The surface this binder covers on its target, a DUF4259 domain-containing protein from Actinomycetes, is a stretch of loops and neighbouring helices crowded with aspartate and glutamate. Structures and outcomes here are all computed, with binding judged from predicted complexes rather than measured.

Target sequence: MGTWGPGNFDDDTVADGLSAITDDLIAKIAEVFADEDDDTELQPDEWGGSMAPAWLEILTDIASAGRVGATFPSRSTLEEWRDRYVRVWDEYIDELEPDDDYRIERRQVIVSTFDRAVSLARERES

Starting binder, a minibinder of 63 residues: QHRRKFTAKQIKSLLRRLARRIKELKQAKKKKPTKKTKRRRKRLEKSIRRYSRRLIRILRAMQ

Folding the sequences together gives this model.
Amino acid sequence: MGTWGPGNFDDDTVADGLSAITDDLIAKIAEVFADEDDDTELQPDEWGGSMAPAWLEILTDIASAGRVGATFPSRSTLEEWRDRYVRVWDEYIDELEPDDDYRIERRQVIVSTFDRAVSLARERES
Amino acid sequence: QHRRKFTAKQIKSLLRRLARRIKELKQAKKKKPTKKTKRRRKRLEKSIRRYSRRLIRILRAMQ
Repeated sequence: MGTWGPGNFDDDTVADGLSAITDDLIAKIAEVFADEDDDTELQPDEWGGSMAPAWLEILTDIASAGRVGATFPSRSTLEEWRDRYVRVWDEYIDELEPDDDYRIERRQVIVSTFDRAVSLARERES
Repeated sequence: QHRRKFTAKQIKSLLRRLARRIKELKQAKKKKPTKKTKRRRKRLEKSIRRYSRRLIRILRAMQ
């Protein structure tokens, strides 16, 4: 029997479904980074630049719950995404003329979002 | 329920970025269609559409 408890996630069918959800999130994020020589979609206030950290936070929240089936990007992939995202953000954010408080606080949220994901990937690989 | 206020500087920045994306799309349309150049055109068109819709929302909110 592919069931090991009474919880909603204690089942092989549900684990497969969770894998499909997390794989889709990974694919959405990866598409933002897919073109290594065109940073346009990563820029602040573009769709991809806005969505990627939010999707990564959702994915990290799902994976950190420890349920069977959740998939997650490798540590090296996440470090590459973080480094590129932060570089592009630092290059373009002042074009939006942000308040100083927003600029500082938003950068902290971005860095901590990626660093949290990197930490989880590190744990999953050890 | 917070509504974001738009300053003159933020509106000017949006217009500047919209104009730049339009110029970039014009240049991208001069290139031969490949998988990569088609993807870039689609991303630029999406960006232009998003900035244009936001500009319309801003103008309506100022009435």

The binder meets this surface with two helices. The first runs past the target's Glu95, Leu96 and Glu97 and reaches its loop from Gln43 to Glu46. The second shares that loop and also touches the target's Glu31, Asp37, Asp38, Thr40, Glu41 and Trp47. Each step makes one swap in the running best, initially the starting design, and is judged against it.

Upon E24D, the complex is predicted to form about as readily. Neither glutamate nor the shorter aspartate makes a lasting contact with the target from this spot on the first helix, which probably explains the indifference. Some contacts shift elsewhere, but the starting design remains the running best.

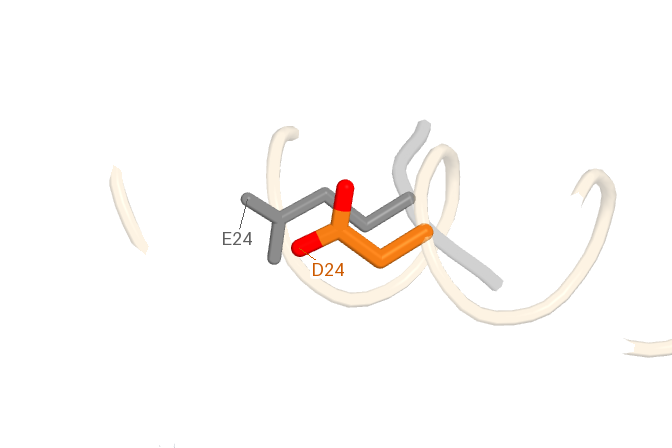
E24D, with the old side chain in gray and the new in orange; target residues, blue in these close-ups, are too distant to be drawn here. Each close-up shows one of several predicted models, with close polar atoms joined by dashes; the text follows the consensus of the predictions, so the two can differ.

Y51F seems not to matter for predicted binding. On the second helix, the binder's Tyr51 hydrogen-bonds to the target's Glu46 and to the backbone of its Asp45. Phenylalanine, lacking the hydroxyl, simply rests against Asp45, while the binder's Arg39 and Arg43 gain salt bridges to the target's Asp35. The hydroxyl appears dispensable, or its loss is offset. The swap is not kept.

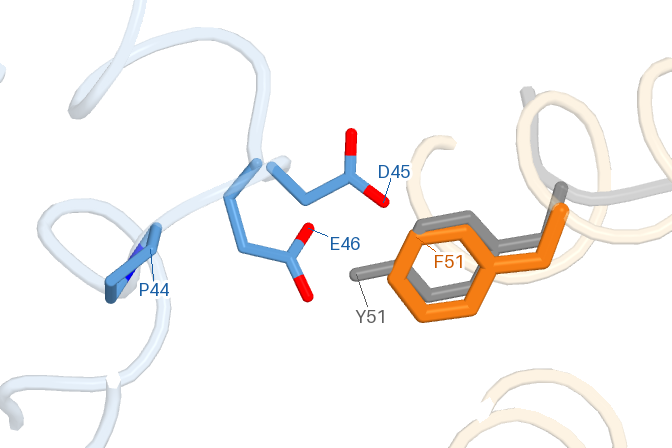
Y51F beside the target's Pro44, Asp45 and Glu46.

Predicted binding after R17E deteriorates sharply. From the first helix, the binder's Arg17 forms a salt bridge with the target's Asp45 and lies against its Glu95 and Leu96. With glutamate there, no reliable binding arrangement emerges. A negative charge set between acidic groups would probably be repelled where arginine is attracted. Arg17 stays.

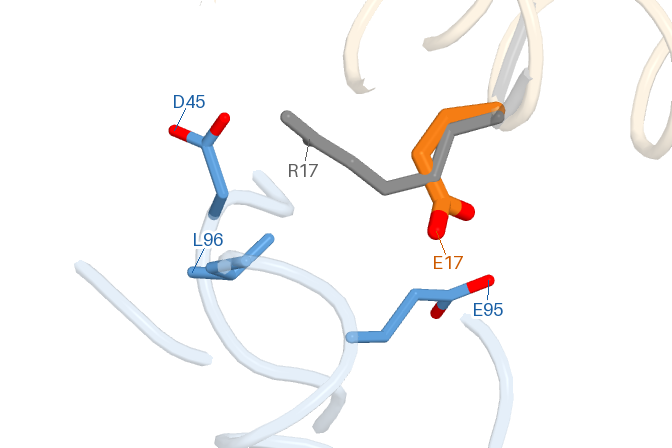
R17E, with the variant laid onto the earlier design's pose, near the target's Asp45, Glu95 and Leu96.

R21Y is a probable impairment in the model. One turn along the same helix, the binder's Arg21 touches the target's Thr40, hydrogen-bonds to its Gln43 and pairs with its Glu46. The tyrosine variant cannot be placed on the target with confidence. Tyrosine can donate a hydrogen bond but has no positive charge, a likely shortcoming beside Glu46, and it is dropped.

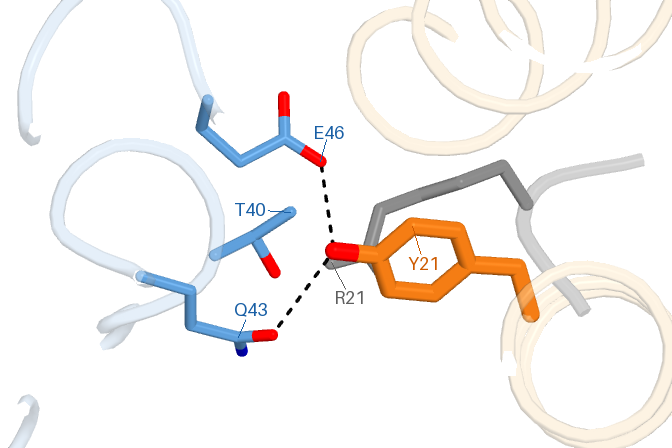
R21Y with the target's Thr40, Gln43 and Glu46.

The computed outcome of R43L is an improvement. The binder's Arg43, on the second helix, forms salt bridges with the target's Glu31 and Glu41 and hydrogen-bonds to the Glu31 backbone. Leucine gives these up and nestles against the target's Thr40 and Glu41. The binder's Arg39 takes over the backbone bond, and its Gln10 engages the target's Glu97. Even acidic and polar residues offer carbon surface, and covering it may be worth more when a neighbour can supply the polar contact. This design becomes the running best.

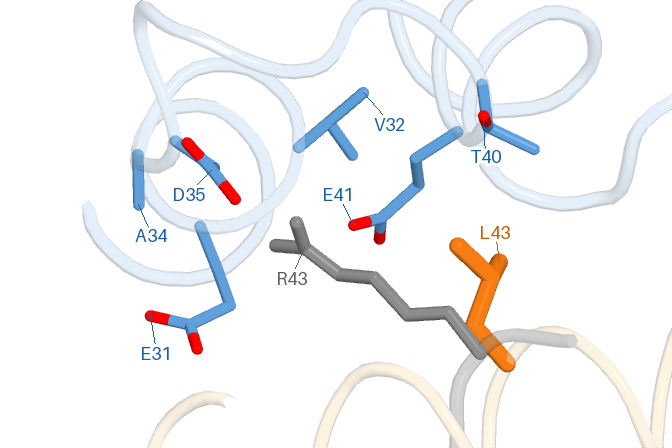
R43L among the target's Glu31, Val32, Ala34, Asp35, Thr40 and Glu41.

Upon R40K, the complex is expected to form more readily. At this position on the binder's second helix, arginine and lysine both make a salt bridge to the target's Asp38 and a hydrogen bond to its Thr40, so the contacts do not explain the gain. Lys40 is carried forward alongside Leu43.

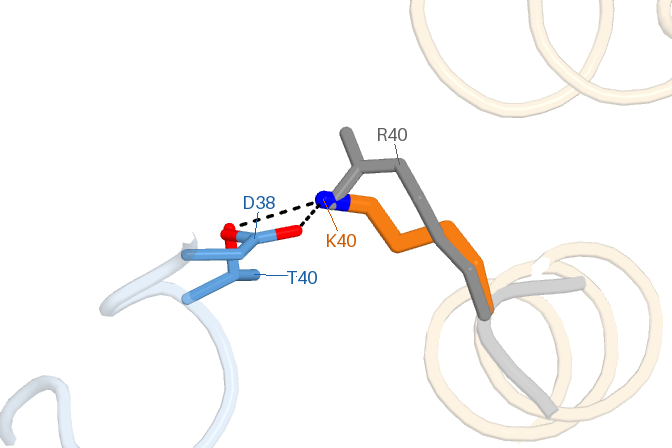
R40K next to the target's Asp38 and Thr40.

K40T seems to hurt predicted binding badly. The variant finds no dependable pose on the target. Threonine is short and neutral, so it presumably cannot replace lysine's reach to the target's Asp38 and Thr40, and its branched side chain is also less at home in a helix. The binder keeps Lys40.

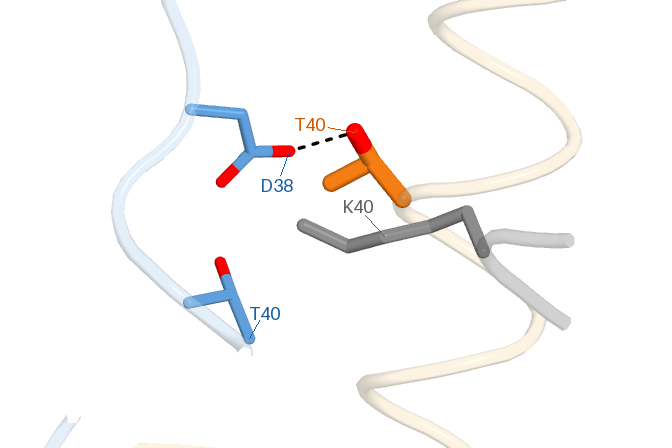
K40T with the target's Asp38 and Thr40.

Modelled binding after R50H deteriorates greatly. Arg50, on the binder's second helix, hydrogen-bonds to the backbone of the target's Asp45 and lies on its Trp47. Histidine preserves both interactions and also touches the target's Glu46, although farther off the binder's Gln10 lets go of the target's Glu97. The local contacts hardly account for so large a drop. Losing a positive charge over an acidic surface and an aromatic ring may contribute. Arg50 is retained.

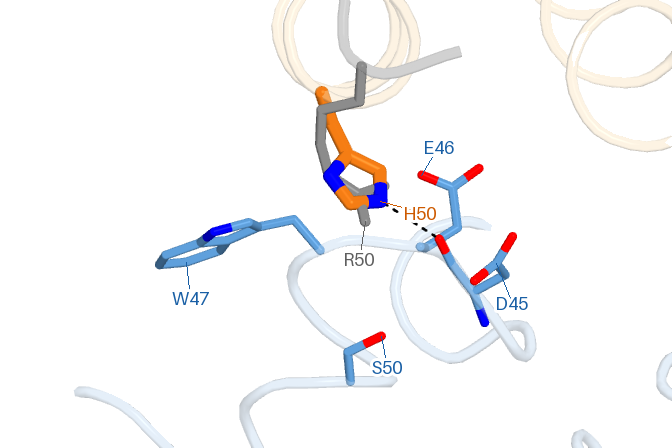
R50H near the target's Asp45, Glu46, Trp47 and Ser50.

R21T is, by prediction, a severe impairment. The binder's Arg21 holds the target's Gln43 and Glu46, whereas the threonine variant yields no trustworthy complex. Like tyrosine, threonine offers a hydroxyl but no charge, and it has much less reach. The running best is unchanged.

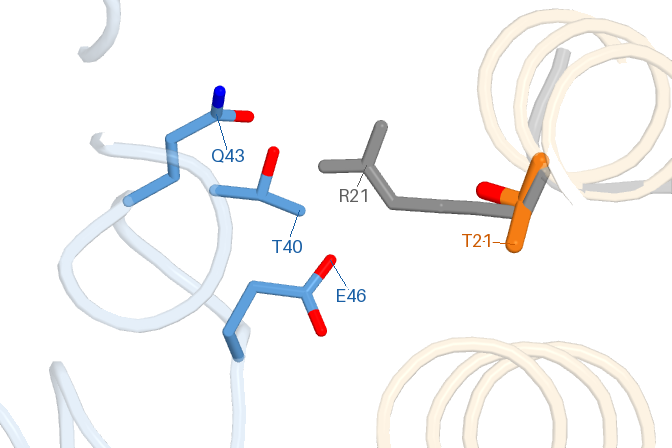
R21T, with the variant laid onto the earlier design's pose, beside the target's Thr40, Gln43 and Glu46.

The predicted outcome of K9R is essentially no change. On the first helix, the binder's Lys9 leans on the target's Glu97, and arginine turns that contact into a salt bridge. Meanwhile the binder's Arg17 trades its bridge to the target's Asp45 for one to Glu95 and leaves Leu96. Gains and losses may cancel, or an ion pair at the edge of the site may be worth little. The swap is set aside.

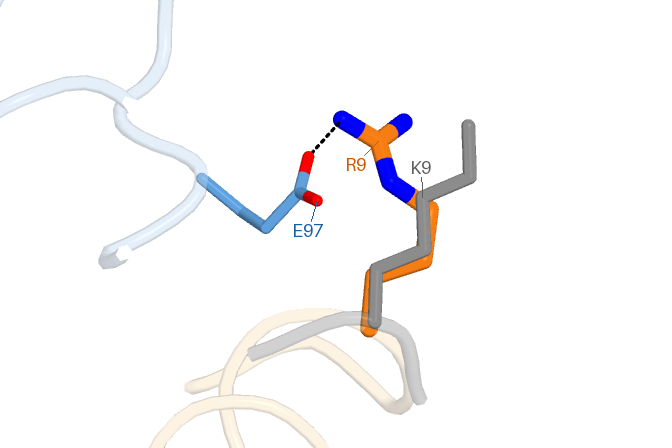
K9R beside the target's Glu97.

Upon S47M, the complex is predicted to form far less readily. Ser47, on the binder's second helix, hydrogen-bonds to the target's Glu46, and with methionine no convincing arrangement is found. The larger, nonpolar side chain cannot donate that bond and may crowd a carboxylate that the binder's Arg21 and Tyr51 also use. Serine stays.

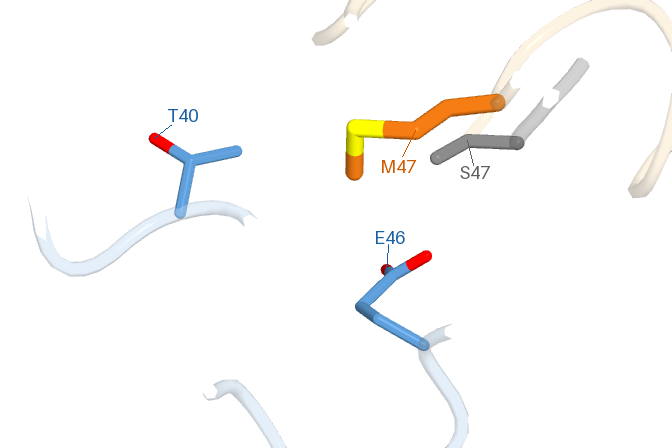
S47M with the target's Thr40 and Glu46.

Y51K seems to help predicted binding greatly. In the running best, the binder's Tyr51 rests on the target's Asp45 and hydrogen-bonds to its Glu46. Lysine forms salt bridges with both, still lies against Asp45 and bonds to its backbone. The binder's Arg54 releases Asp45, while its Arg17 adds links to the target's Gln43 and Glu95. Since tyrosine and phenylalanine fare alike, the benefit probably comes from placing a flexible, positive side chain between the carboxylates. Lys51 joins Lys40 and Leu43 in the running best.

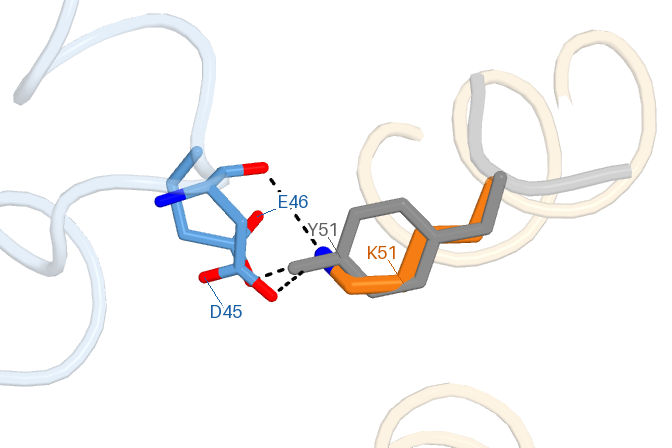
Y51K at the target's Asp45 and Glu46.

With Lys51 now present, modelled binding after R21Y deteriorates steeply. This time the tyrosine can be placed, and it hydrogen-bonds to the target's Gln43 and Glu46. Arginine's salt bridge to Glu46 and its contact with the target's Thr40 are gone, however, and the binder's Lys51 loosens its hold on the target's Asp45. Hydrogen bonds to the same partners seem a poor substitute for the charge, so Arg21 remains.

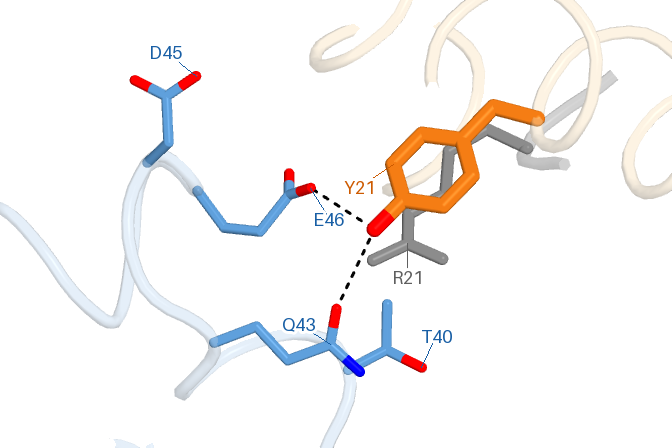
R21Y among the target's Thr40, Gln43, Asp45 and Glu46.

K51E is a major impairment in the predictions. The binder's Lys51 bridges the target's Asp45 and Glu46, but glutamate loses those links and brings its own negative charge close to Asp45. The binder's Arg54 returns to Asp45, apparently without making up the loss. With lysine ahead of the neutral rings and glutamate well behind lysine, charge is the likeliest deciding factor here. Lys51 is kept.

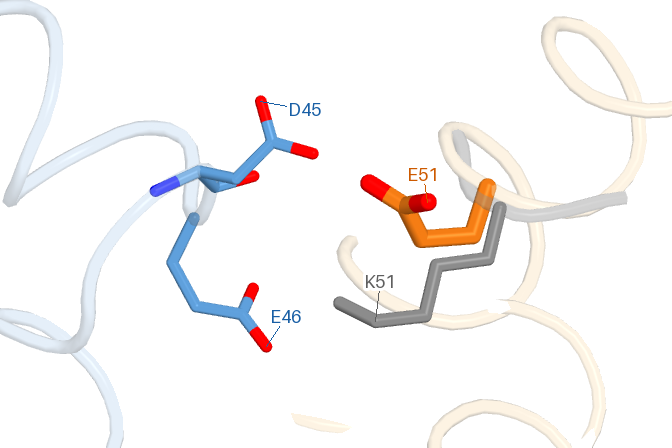
K51E facing the target's Asp45 and Glu46.

The expected outcome of L43Q is a loss. The binder's Leu43 covers the target's Thr40 and Glu41, while glutamine touches only Glu41 and gains no hydrogen bond in return. The binder's Lys51 also fits less closely on the target's Asp45. Leucine does better than both arginine and glutamine, which suggests that its nonpolar fit matters, beyond the mere removal of a charge. It stays.

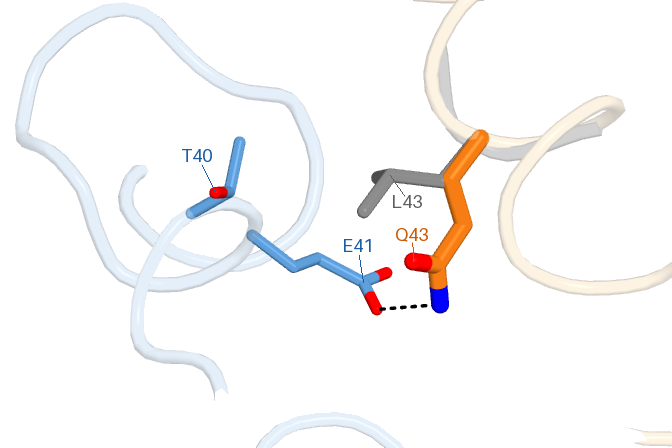
L43Q against the target's Thr40 and Glu41.

Upon R17Y, the modelled complex forms much less readily. In the running best, the binder's Arg17 pairs with the target's Asp45 and Glu95, hydrogen-bonds to its Gln43 and rests on its Leu96. Tyrosine leaves the binder without a credible pose. As a neutral ring fares poorly, just as glutamate does, avoiding repulsion seems insufficient, and the site probably needs arginine's positive charge and reach. The swap is discarded.

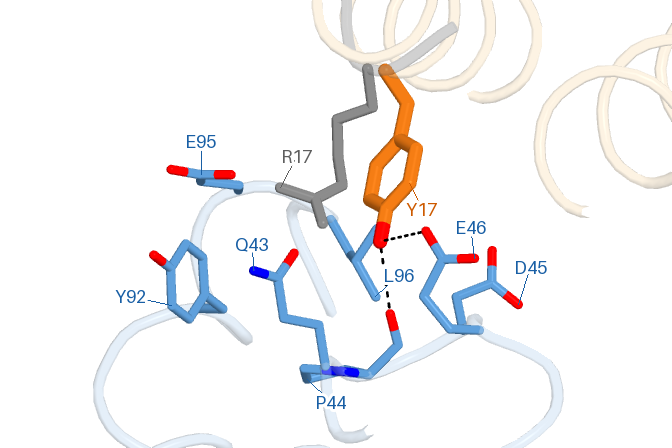
R17Y near the target's Gln43, Asp45, Tyr92, Glu95 and Leu96.

K40H seems to hurt computed binding considerably. Histidine hydrogen-bonds to the target's Asp38 but lacks lysine's salt bridge there and its bond to the target's Thr40. The binder's Arg17 also loses its polar links to the target's Gln43 and Glu95. Histidine is shorter and mostly uncharged at neutral pH, so this result, like that for threonine, points to a need for a long cation. Lys40 stays.

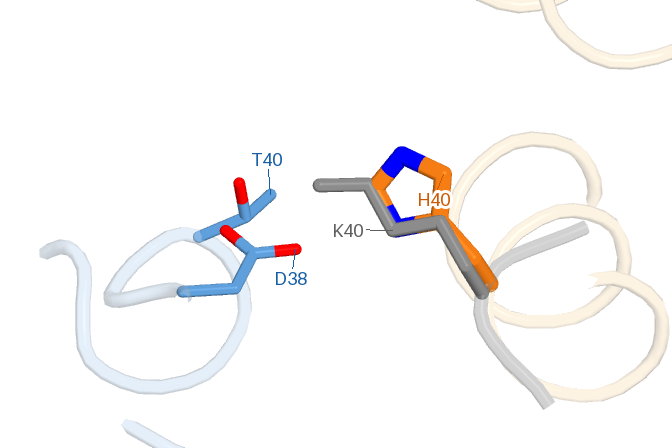
K40H beside the target's Asp38 and Thr40.

Predicted binding after R21Q deteriorates markedly. Glutamine hydrogen-bonds to the target's Glu46 but gives up the salt bridge and the contacts with its Thr40 and Gln43. As with tyrosine, the binder's Lys46 leaves the target's Trp47 and its Lys51 slackens on Asp45. Every neutral replacement tried for Arg21 does worse, suggesting that its charged tip helps seat the whole region. It is retained.

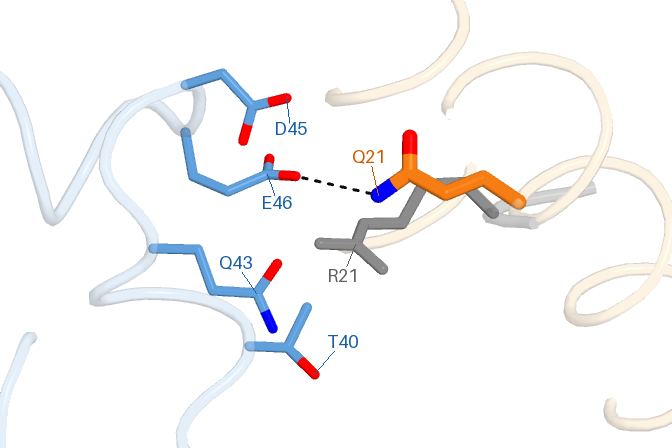
R21Q with the target's Thr40, Gln43, Asp45 and Glu46.

The best design overall carries R40K/R43L/Y51K. It is predicted to bind far better than the starting design, and its interface is modelled with confidence.

Final binder sequence: QHRRKFTAKQIKSLLRRLARRIKELKQAKKKKPTKKTKRKRKLLEKSIRRKSRRLIRILRAMQ

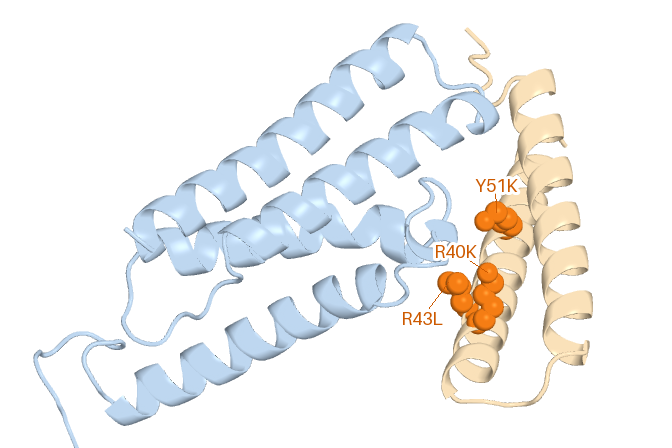
The whole final complex, with the target in pale blue, the binder in pale orange and the side chains that differ from the start as orange spheres.

On this target, the predictions favor long, positive side chains gathered around its Asp45 and Glu46. The binder's Arg17 spans the target's Asp45 and Glu95, Arg21 holds Gln43 and Glu46, Lys51 bridges Asp45 and Glu46, and Arg50 lies over Trp47. Among these, binder position 47 is best left as a small hydrogen-bond donor. Toward the target's Asp38, binder position 40 favors a cation, with lysine ahead of arginine. Charge is not preferred everywhere, since position 43 does best with leucine against the target's Thr40 and Glu41, while the binder's Arg39 attends to the nearby carboxylates. Positions 9 and 24 tolerate the conservative swaps tried.

The predictions argue against acidic residues at binder positions 17 and 51, a bulky nonpolar group at 47, and neutral stand-ins for the cations at 17, 21, 40 and 50, even those that still form hydrogen bonds with the target.